# A nanobody interface with the protease Prp

The target was the ribosomal processing cysteine protease Prp from an unclassified Veillonella.

Target sequence: MTHIDVKRNRLGQIVECYFRGHAEAGPYGEDIVCAAISMLSQTSILGLHEVAKQSMEYHIEDGELDILLSEPITERGQTILETMLLGIKNVADQYSDFVRVSEQ

Starting nanobody, numbered sequentially along its chain: QVKLEESGGGSVQAGGSLRLSCAASGHTDSTFYMGWFRQVPGKEREGVARITSRSGRTWYADSVRDRFTISQDNAKNTVYLQMNSLKLEDTAIYYCTLRIAIRGPLRYSPSVWGQGTQVTVSS

Computed backbone of the complex, before any changes:
């Protein structure tokens, strides 16, 4: 089970994302769930850094990924993160036994 | 370049308390989180507690939740592990660890480990 925790500030902007666990979906296609979550999260880090120029820091290790944004929070950065979250929720809707999203 | 120095280990009777300290030196403005792992000889290291430097978000292993408290003093680049209600199974070598924050191109975060400090709980 992969858990994704999203924290928003008082303006509703995404400021923190925490990814924990592996999508252990078995031998016949559940690798696609792991690949989808990994691609969405890591592509979003690239987008934040290279495209949005969003001031941020992150941590990546096996089974864990954390993203913390710094002020100023950019509109382009939010577009990237909201798109990431939309993709993750779409995967969670189709593979609810393997992916869970919590927002705060 | 970052170095970790643990202190505060020792022996205590079951039900007692100890406070571990870990001071970081070097380029500590790149710290994402600091935390504690422990290892019983012959077993793999297990995570105990960690704290994210900027946000202060904490995490605890289920085995120590409500008994251990991690805290930080960012002015001293130091984290503390307050260990209360100690049990025999808490006997281990406790290692401080630090994860480097990445602000550049995509890559895995490096880790730094302390030398370890022995905690022994006796009946």
């Amino acid at each position: 089970m992969t858990h994704i925790d999203v924290k928003r500030n008082r303006l509703g902007q995404i400021v923190e994302c925490y990814f924990r666990g592996h999508a252990e979906a078995g031998p016949y296609g559940e690798d696609i769930v792991c690949a989808a979550i990994s691609m969405l999260s890591q592509t979003s880090i690239l987008g934040l850094h290279e495209v949005a120029k969003q001031s941020m820091e992150y941590h990546i290790e096996d089974g864990e990924l954390d993203i913390l944004l710094s002020e100023p929070i950019t509109e382009r950065g939010q577009t990237i993160l909201e798109t990431m979250l939309l993709g993750i929720k779409n995967v969670a809707d189709q593979y609810s036994d393997f992916v869970r999203v919590s927002e705060q | 370049q970052v170095k970790l120095e643990e202190s505060g280990g020792g022996s205590v009777q079951a039900g007692g308390s100890l406070r571990l300290s870990c001071a970081a030196s070097g380029h500590t403005d790149s710290t994402f989180y600091m935390g504690w792992f422990r290892q019983v000889p012959g077993k793999e290291r297990e995570g105990v507690a960690r704290i994210t430097s900027r946000s202060g978000r904490t995490w605890y292993a289920d085995s120590v939740r409500d008994r251990f408290t991690i805290s930080q003093d960012n002015a001293k680049n130091t984290v503390y592990l307050q260990m209360n209600s100690l049990k025999l199974e808490d006997t281990a070598i406790y290692y401080c660890t630090l994860r480097i924050a990445i602000r550049g191109p995509l890559r895995y975060s490096p880790s730094v480990w302390g030398q370890g400090t022995q905690v022994t709980v006796s009946s």

All structures and binding effects described here were computed, and none was measured by experiment.

## CDR3 along the target's strand

The first variant changed binder serine 109 and proline 110 to glycine. Ser109 had formed a backbone-to-backbone hydrogen bond with target Ile60, while Pro110 had no lasting contact. The variant's predicted binding was stronger than that of the starting design, and it became the running best.

Gly109 kept the backbone bond, Gly110 grazed target His59, and binder Pro105 came to rest against target His49. Added flexibility may have let the loop settle more comfortably, although neither edit was tested alone.

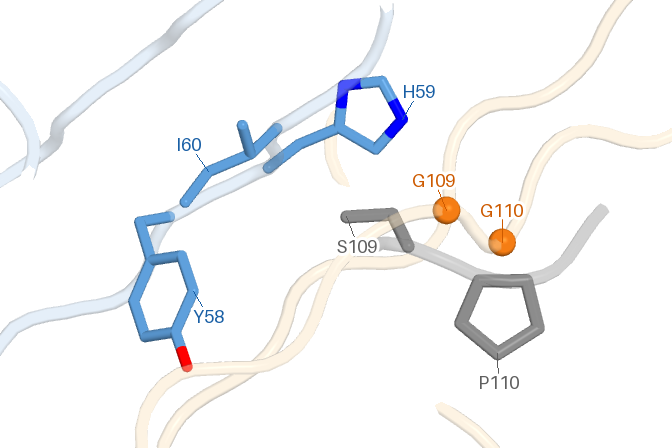
Serine 109 and proline 110 to glycine beside target Tyr58, His59 and Ile60, with old side chains in gray, new ones in orange and target residues in blue. The close-ups each come from a single predicted structure, whose polar contacts are dashed; the text follows the consensus of the predictions, so the two can differ.

The next variant changed binder arginine 99 to tyrosine and glycine 104 to leucine. Arg99 had lain against target His59 and Glu61 and formed salt bridges with Glu61 and Glu64, while the Gly104 backbone had hydrogen-bonded to target Tyr58. For this variant, modelled binding deteriorated sharply, and the edits were dropped.

No reliable bound arrangement emerged. Lost charge pairing, crowding within the loop, or both could have been responsible.

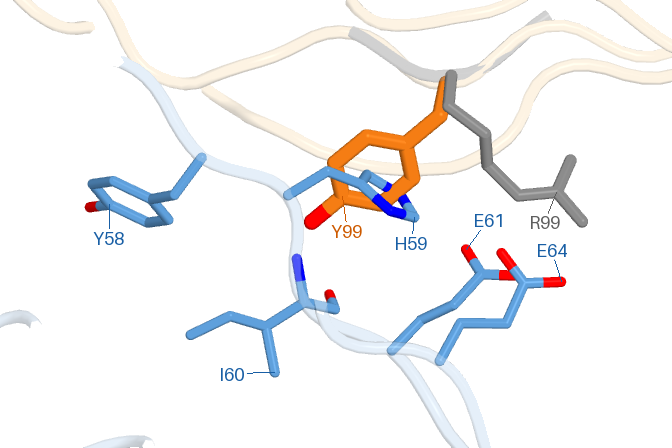
Arginine 99 to tyrosine, laid onto the earlier design's pose, near target His59, Glu61 and Glu64.

## CDR2 and the flanks of CDR3

Binder arginine 57 was changed to tyrosine. The arginine had touched target Lys7 and Tyr18 and formed a salt bridge with Glu16, placing its positive charge near that of the lysine. With this edit, the computed interaction was reinforced, and the variant became the running best.

Tyr57 still lay against target Lys7 and Tyr18 and added hydrogen bonds to Asp5 and Arg20. A neutral ring with a hydroxyl probably suited this patch of mixed charges, since it could engage acidic and basic groups without repelling either.

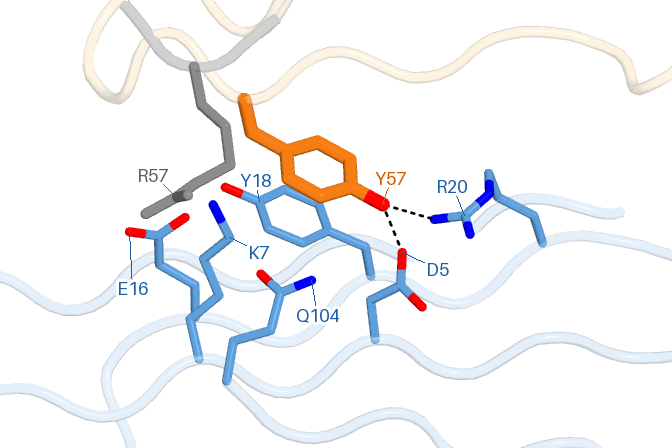
Arginine 57 to tyrosine among target Asp5, Lys7, Glu16, Tyr18 and Arg20.

In CDR3, isoleucine 100 to glutamate was paired with tyrosine 108 to arginine. Ile100 had only brushed target Tyr58 and His59, whereas Tyr108 had hydrogen-bonded to target Gln42 and leaned on Ile60. Predicted affinity improved over the running best, and both edits were carried forward.

Glu100 hydrogen-bonded through its backbone to target His59, and Arg108 lay along target Glu61 and formed a salt bridge with Asp62. A positive charge plausibly complemented this acidic stretch, but the contributions of the edits could not be separated.

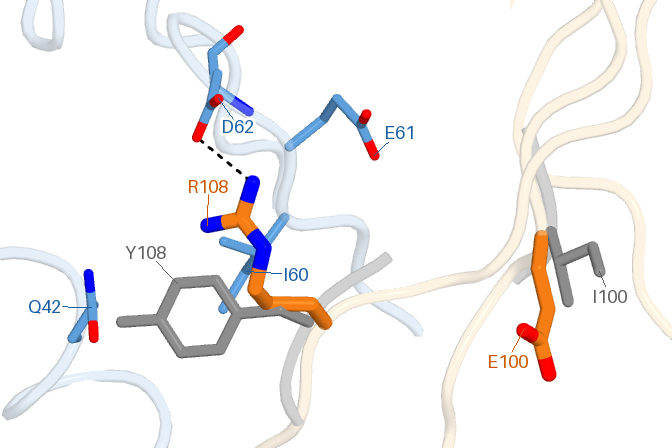
Tyrosine 108 to arginine and isoleucine 100 to glutamate, with target Gln42, Ile60, Glu61 and Asp62.

Binder arginine 107 was then changed to histidine, and serine 111 to threonine. The Arg107 backbone had hydrogen-bonded to target Tyr58, and Ser111 had lightly touched target Glu61. Compared with the running best, the pair was predicted to reduce affinity greatly and was set aside.

His107 preserved the backbone bond, and Thr111 made no persistent contact. Elsewhere, despite some new contacts, binder Phe32 lost its packing against target Glu57, Tyr58 and His59, suggesting that the cost arose from a wider shift of the interface.

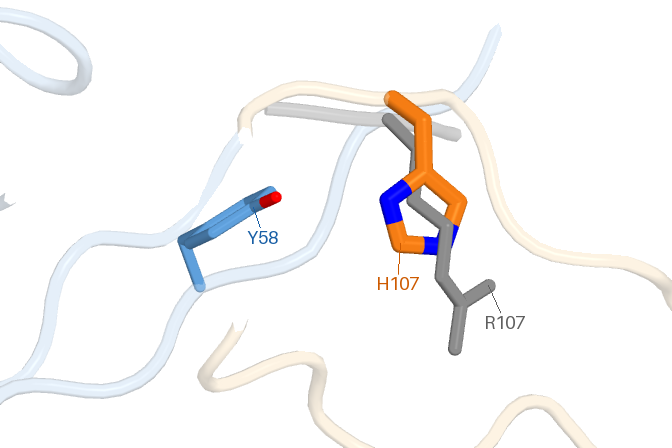
Arginine 107 to histidine beside target Tyr58.

## The CDR3 tip and the surroundings of target Glu57

Binder glycine 104, whose backbone had hydrogen-bonded to target Tyr58, was next changed to leucine on its own. This variant's predicted binding was far weaker than that of the running best, so glycine stayed.

The nanobody could not be placed on the target with confidence. The turn probably needed glycine's small size or its unusual range of backbone angles. This edit could also have accounted for the earlier loss alongside arginine 99 to tyrosine, leaving the effect of that tyrosine unknown.

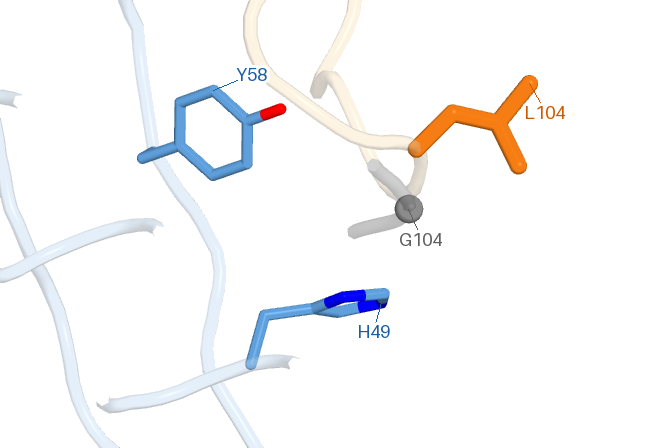
Glycine 104 to leucine near target His49 and Tyr58.

Another variant changed binder isoleucine 102 to leucine and leucine 106 to phenylalanine. Ile102 had rested on target Tyr58 and paired with its backbone. Leu106 had nestled against target Ile45, Leu46 and Ile60, with a backbone hydrogen bond to Tyr58. For this variant, binding was expected to deteriorate severely, and neither edit was kept.

No dependable pose was found. Both replacements were hydrophobic, so shape was the likelier problem, whether the altered branching at 102 or the larger ring at 106.

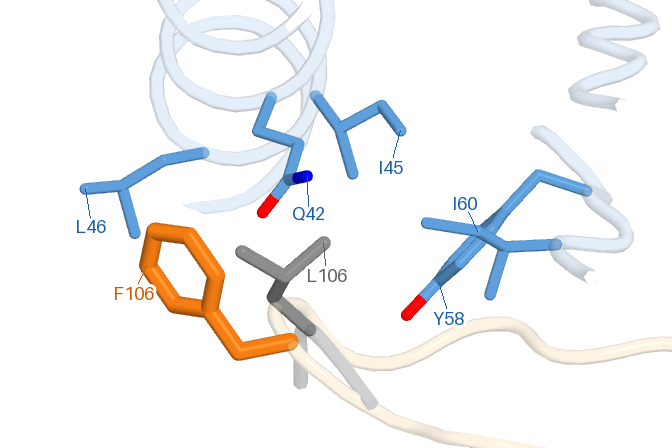
Leucine 106 to phenylalanine among target Gln42, Ile45, Leu46, Tyr58 and Ile60.

Binder arginine 54 to glutamate was combined with glutamate 100 to leucine. Arg54 had lain across target Glu57 and Leu68, forming a salt bridge with the former, and the Glu100 backbone had bonded to target His59. These edits badly undermined the modelled interaction and were discarded.

The variant had no well-defined bound position. Repulsion between binder Glu54 and target Glu57 was a plausible cause, though Leu100 may have contributed.

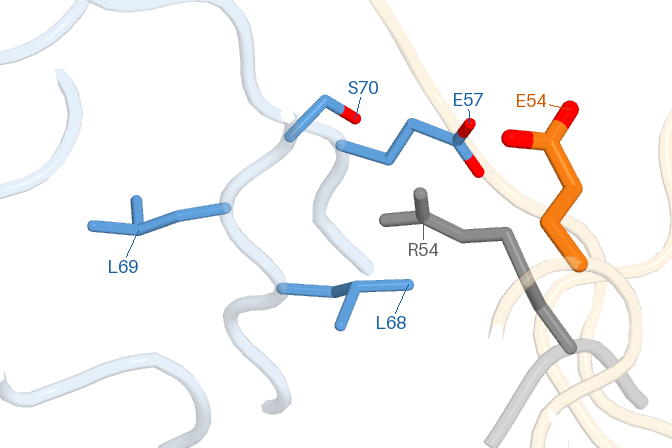
Arginine 54 to glutamate near target Glu57, Leu68, Leu69 and Ser70.

Binder arginine 54 was then changed to tyrosine alone, again replacing the partner of target Glu57 and Leu68. Predicted affinity was greatly diminished versus the running best, and arginine was retained.

Tyr54 still touched target Leu68 but no longer engaged Glu57, and binder Arg50 lost its salt bridge with target Asp66. Packing alone apparently could not replace a long, positive side chain, a reading consistent with the preceding variant.

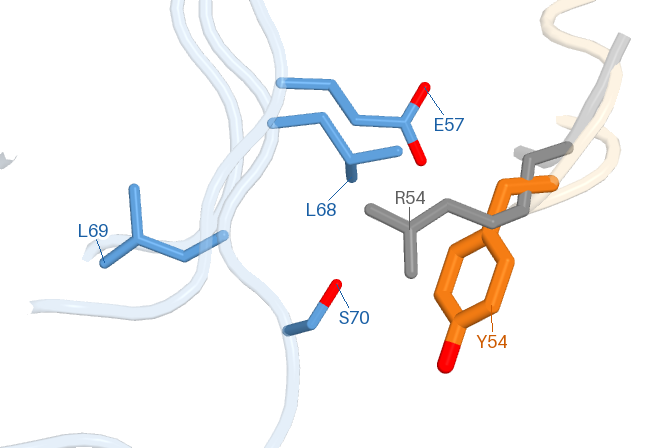
Arginine 54 to tyrosine near target Glu57, Leu68, Leu69 and Ser70.

At the CDR3 tip, arginine 103 was changed to lysine and glycine 104 to arginine. Arg103 had lain against target Glu57 in a salt bridge, and Gly104 had made its backbone bond to target Tyr58. Relative to the running best, these edits were predicted to reduce affinity steeply and were not adopted.

No trustworthy complex resulted. Lysine conserved the charge, though not arginine's hydrogen-bonding geometry. Losing glycine was again a reasonable suspect, but this variant did not isolate it.

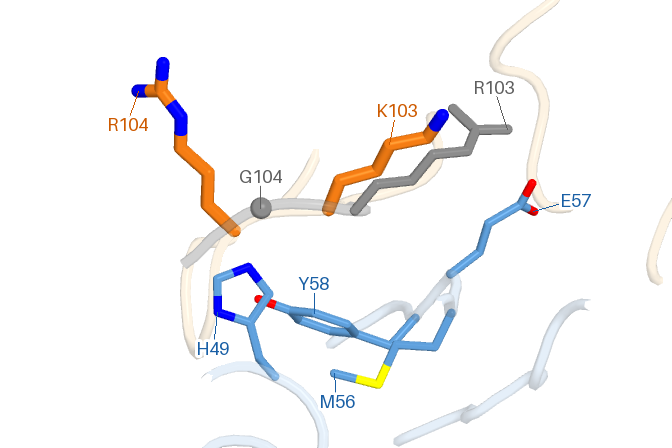
Arginine 103 to lysine and glycine 104 to arginine, with target His49, Met56, Glu57 and Tyr58.

## The rim of the interface

Binder serine 53, which had no stable contact with the target, was changed to arginine. This variant's computed binding was stronger than that of the running best, and the edit was carried forward.

Arg53 made no stable contact either, so the contacts did not explain the gain.

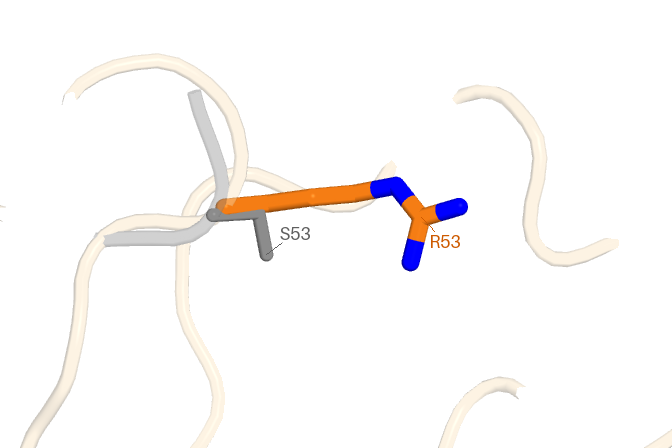
Serine 53 to arginine, with no target residue close enough to be drawn.

Next, binder proline 105 was changed to arginine and arginine 108 to serine. The Pro105 backbone had hydrogen-bonded to target Tyr58, and Arg108 had paired with target Asp62. For this variant, predicted binding deteriorated, and the running best stood.

Arg105 maintained the backbone bond, while Ser108 merely skimmed target Ile60. The missing salt bridge or the loss of proline's rigidity could have explained the decline.

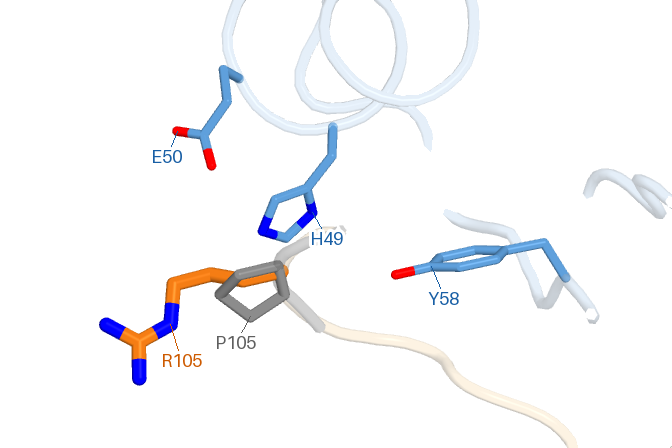
Proline 105 to arginine near target His49, Glu50 and Tyr58.

## The aromatic residues of CDR1 and CDR2

Binder phenylalanine 32 was changed to tryptophan. Its ring had sat against target Glu57, Tyr58, His59, Asp66 and Leu68. Owing to this edit, the predicted interaction was severely undermined, and phenylalanine remained.

Trp32 touched the same residues and even added a hydrogen bond to target Asp66. However, binder Tyr33 lost its hold on target Glu64, and binder Arg50 lost its salt bridge with target Asp66 and lay near the like charge of Arg20. The larger ring probably fitted at its neighbours' expense.

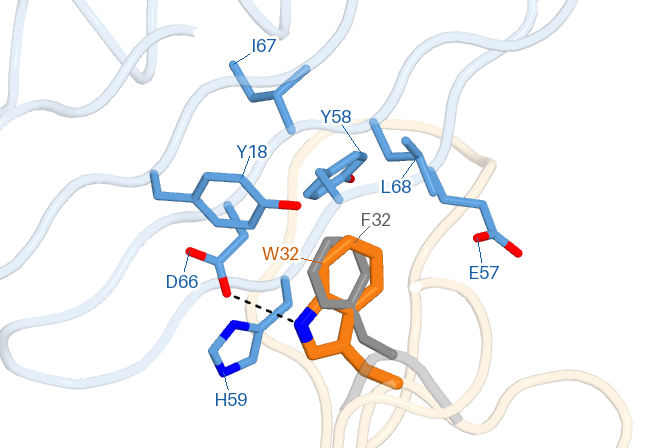
Phenylalanine 32 to tryptophan among target Glu57, Tyr58, His59, Asp66 and Leu68.

Binder tyrosine 57 to histidine was tried with glycine 104 to aspartate. Tyr57 had contacted target Asp5, Lys7 and Tyr18, hydrogen-bonding to Asp5, while the Gly104 backbone had bonded to target Tyr58. Modelled affinity fell far below that of the running best, and both edits were dropped.

His57 retained only the contact with target Tyr18, and Asp104 lost the backbone bond, just grazing target His49 and Tyr58. Each site gave up hydrogen bonding, so either could have contributed.

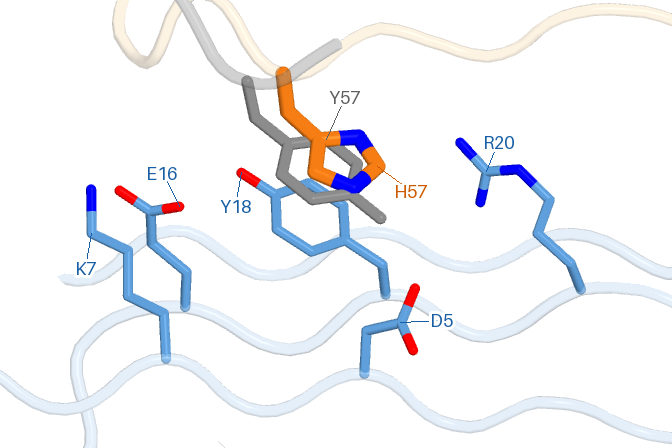
Tyrosine 57 to histidine among target Asp5, Lys7, Glu16, Tyr18 and Arg20.

Binder tyrosine 33 was changed to leucine. The tyrosine had leaned on target His59 and Glu64 and hydrogen-bonded to the latter. Compared with the running best, the edit was predicted to reduce affinity and was not kept.

Leu33 scarcely reached target Glu64 and Asp66, and the salt bridge from binder Arg50 to target Asp66 disappeared. A shorter side chain without a hydroxyl seemed poorly matched to this acidic surface.

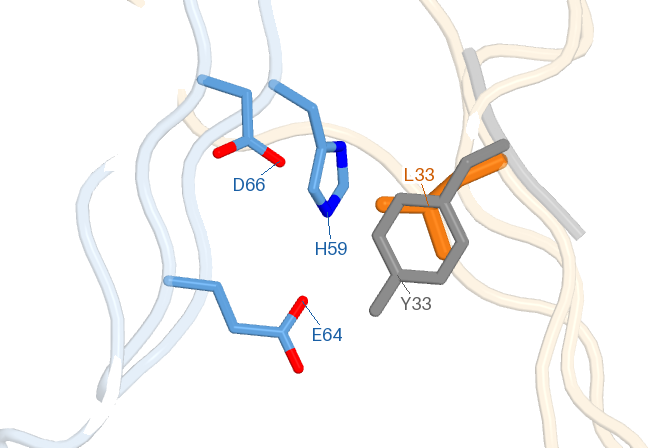
Tyrosine 33 to leucine near target His59, Glu64 and Asp66.

Binder tryptophan 59, which had rested against target Arg20, was changed to glutamate. This variant's expected binding was weaker than that of the running best, so tryptophan stayed.

Glu59 formed a salt bridge with target Arg20, but binder Arg50 now lay near that same positive charge, and binder Ser55 lost a hydrogen bond to target Glu16. The new ion pair, probably costly to strip of water, may have been worth less than a broad ring against the arginine.

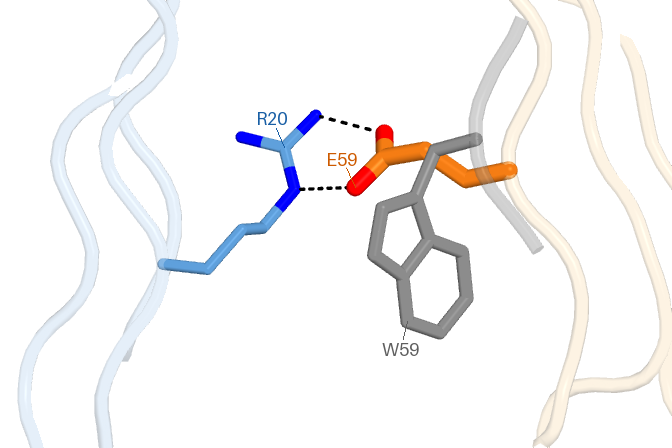
Tryptophan 59 to glutamate beside target Arg20.

## The whole interface

The best design carried serine 53 to arginine, arginine 57 to tyrosine, isoleucine 100 to glutamate, tyrosine 108 to arginine, and both serine 109 and proline 110 to glycine. It was predicted to bind far better than the starting nanobody, with a confidently modelled interface.

Final sequence: QVKLEESGGGSVQAGGSLRLSCAASGHTDSTFYMGWFRQVPGKEREGVARITRRSGYTWYADSVRDRFTISQDNAKNTVYLQMNSLKLEDTAIYYCTLREAIRGPLRRGGSVWGQGTQVTVSS

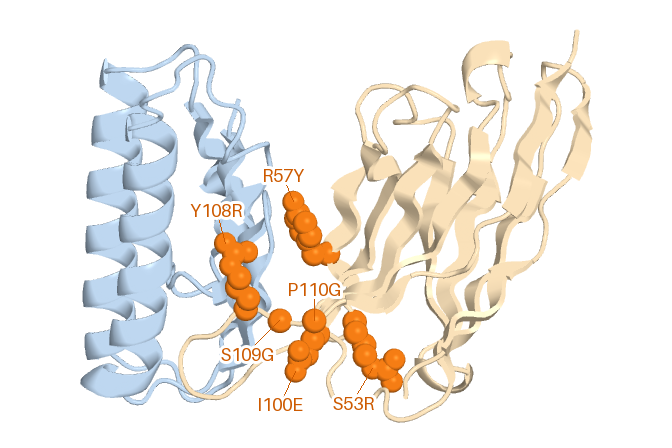
The final complex, with the target in pale blue, the binder in pale orange and side chains that differ from the start as orange spheres.

The predictions favored a binder whose CDR3 backbone paired with target Tyr58 and Ile60 through positions 102 and 109, with glycine at 104 and with Ile102 and Leu106 supplying hydrophobic packing. Glycines at 109 and 110 were favored as a pair, as were Glu100 and Arg108. Binder arginines at 54, 99, 103 and 108 met target Glu57, Glu61 and Asp62, although only Arg54 was tested alone. Arginine at 53 helped without an evident contact.

Across the target's strands, the predictions favored particular rings on the binder: phenylalanine at 32, hydrogen-bonding tyrosines at 33 and 57, and tryptophan at 59. They argued against replacing Gly104, enlarging Phe32, removing the positive charge at 54, or placing arginine beside target Lys7. They also cautioned against gaining a hydrogen bond or salt bridge at the cost of the contacts around it.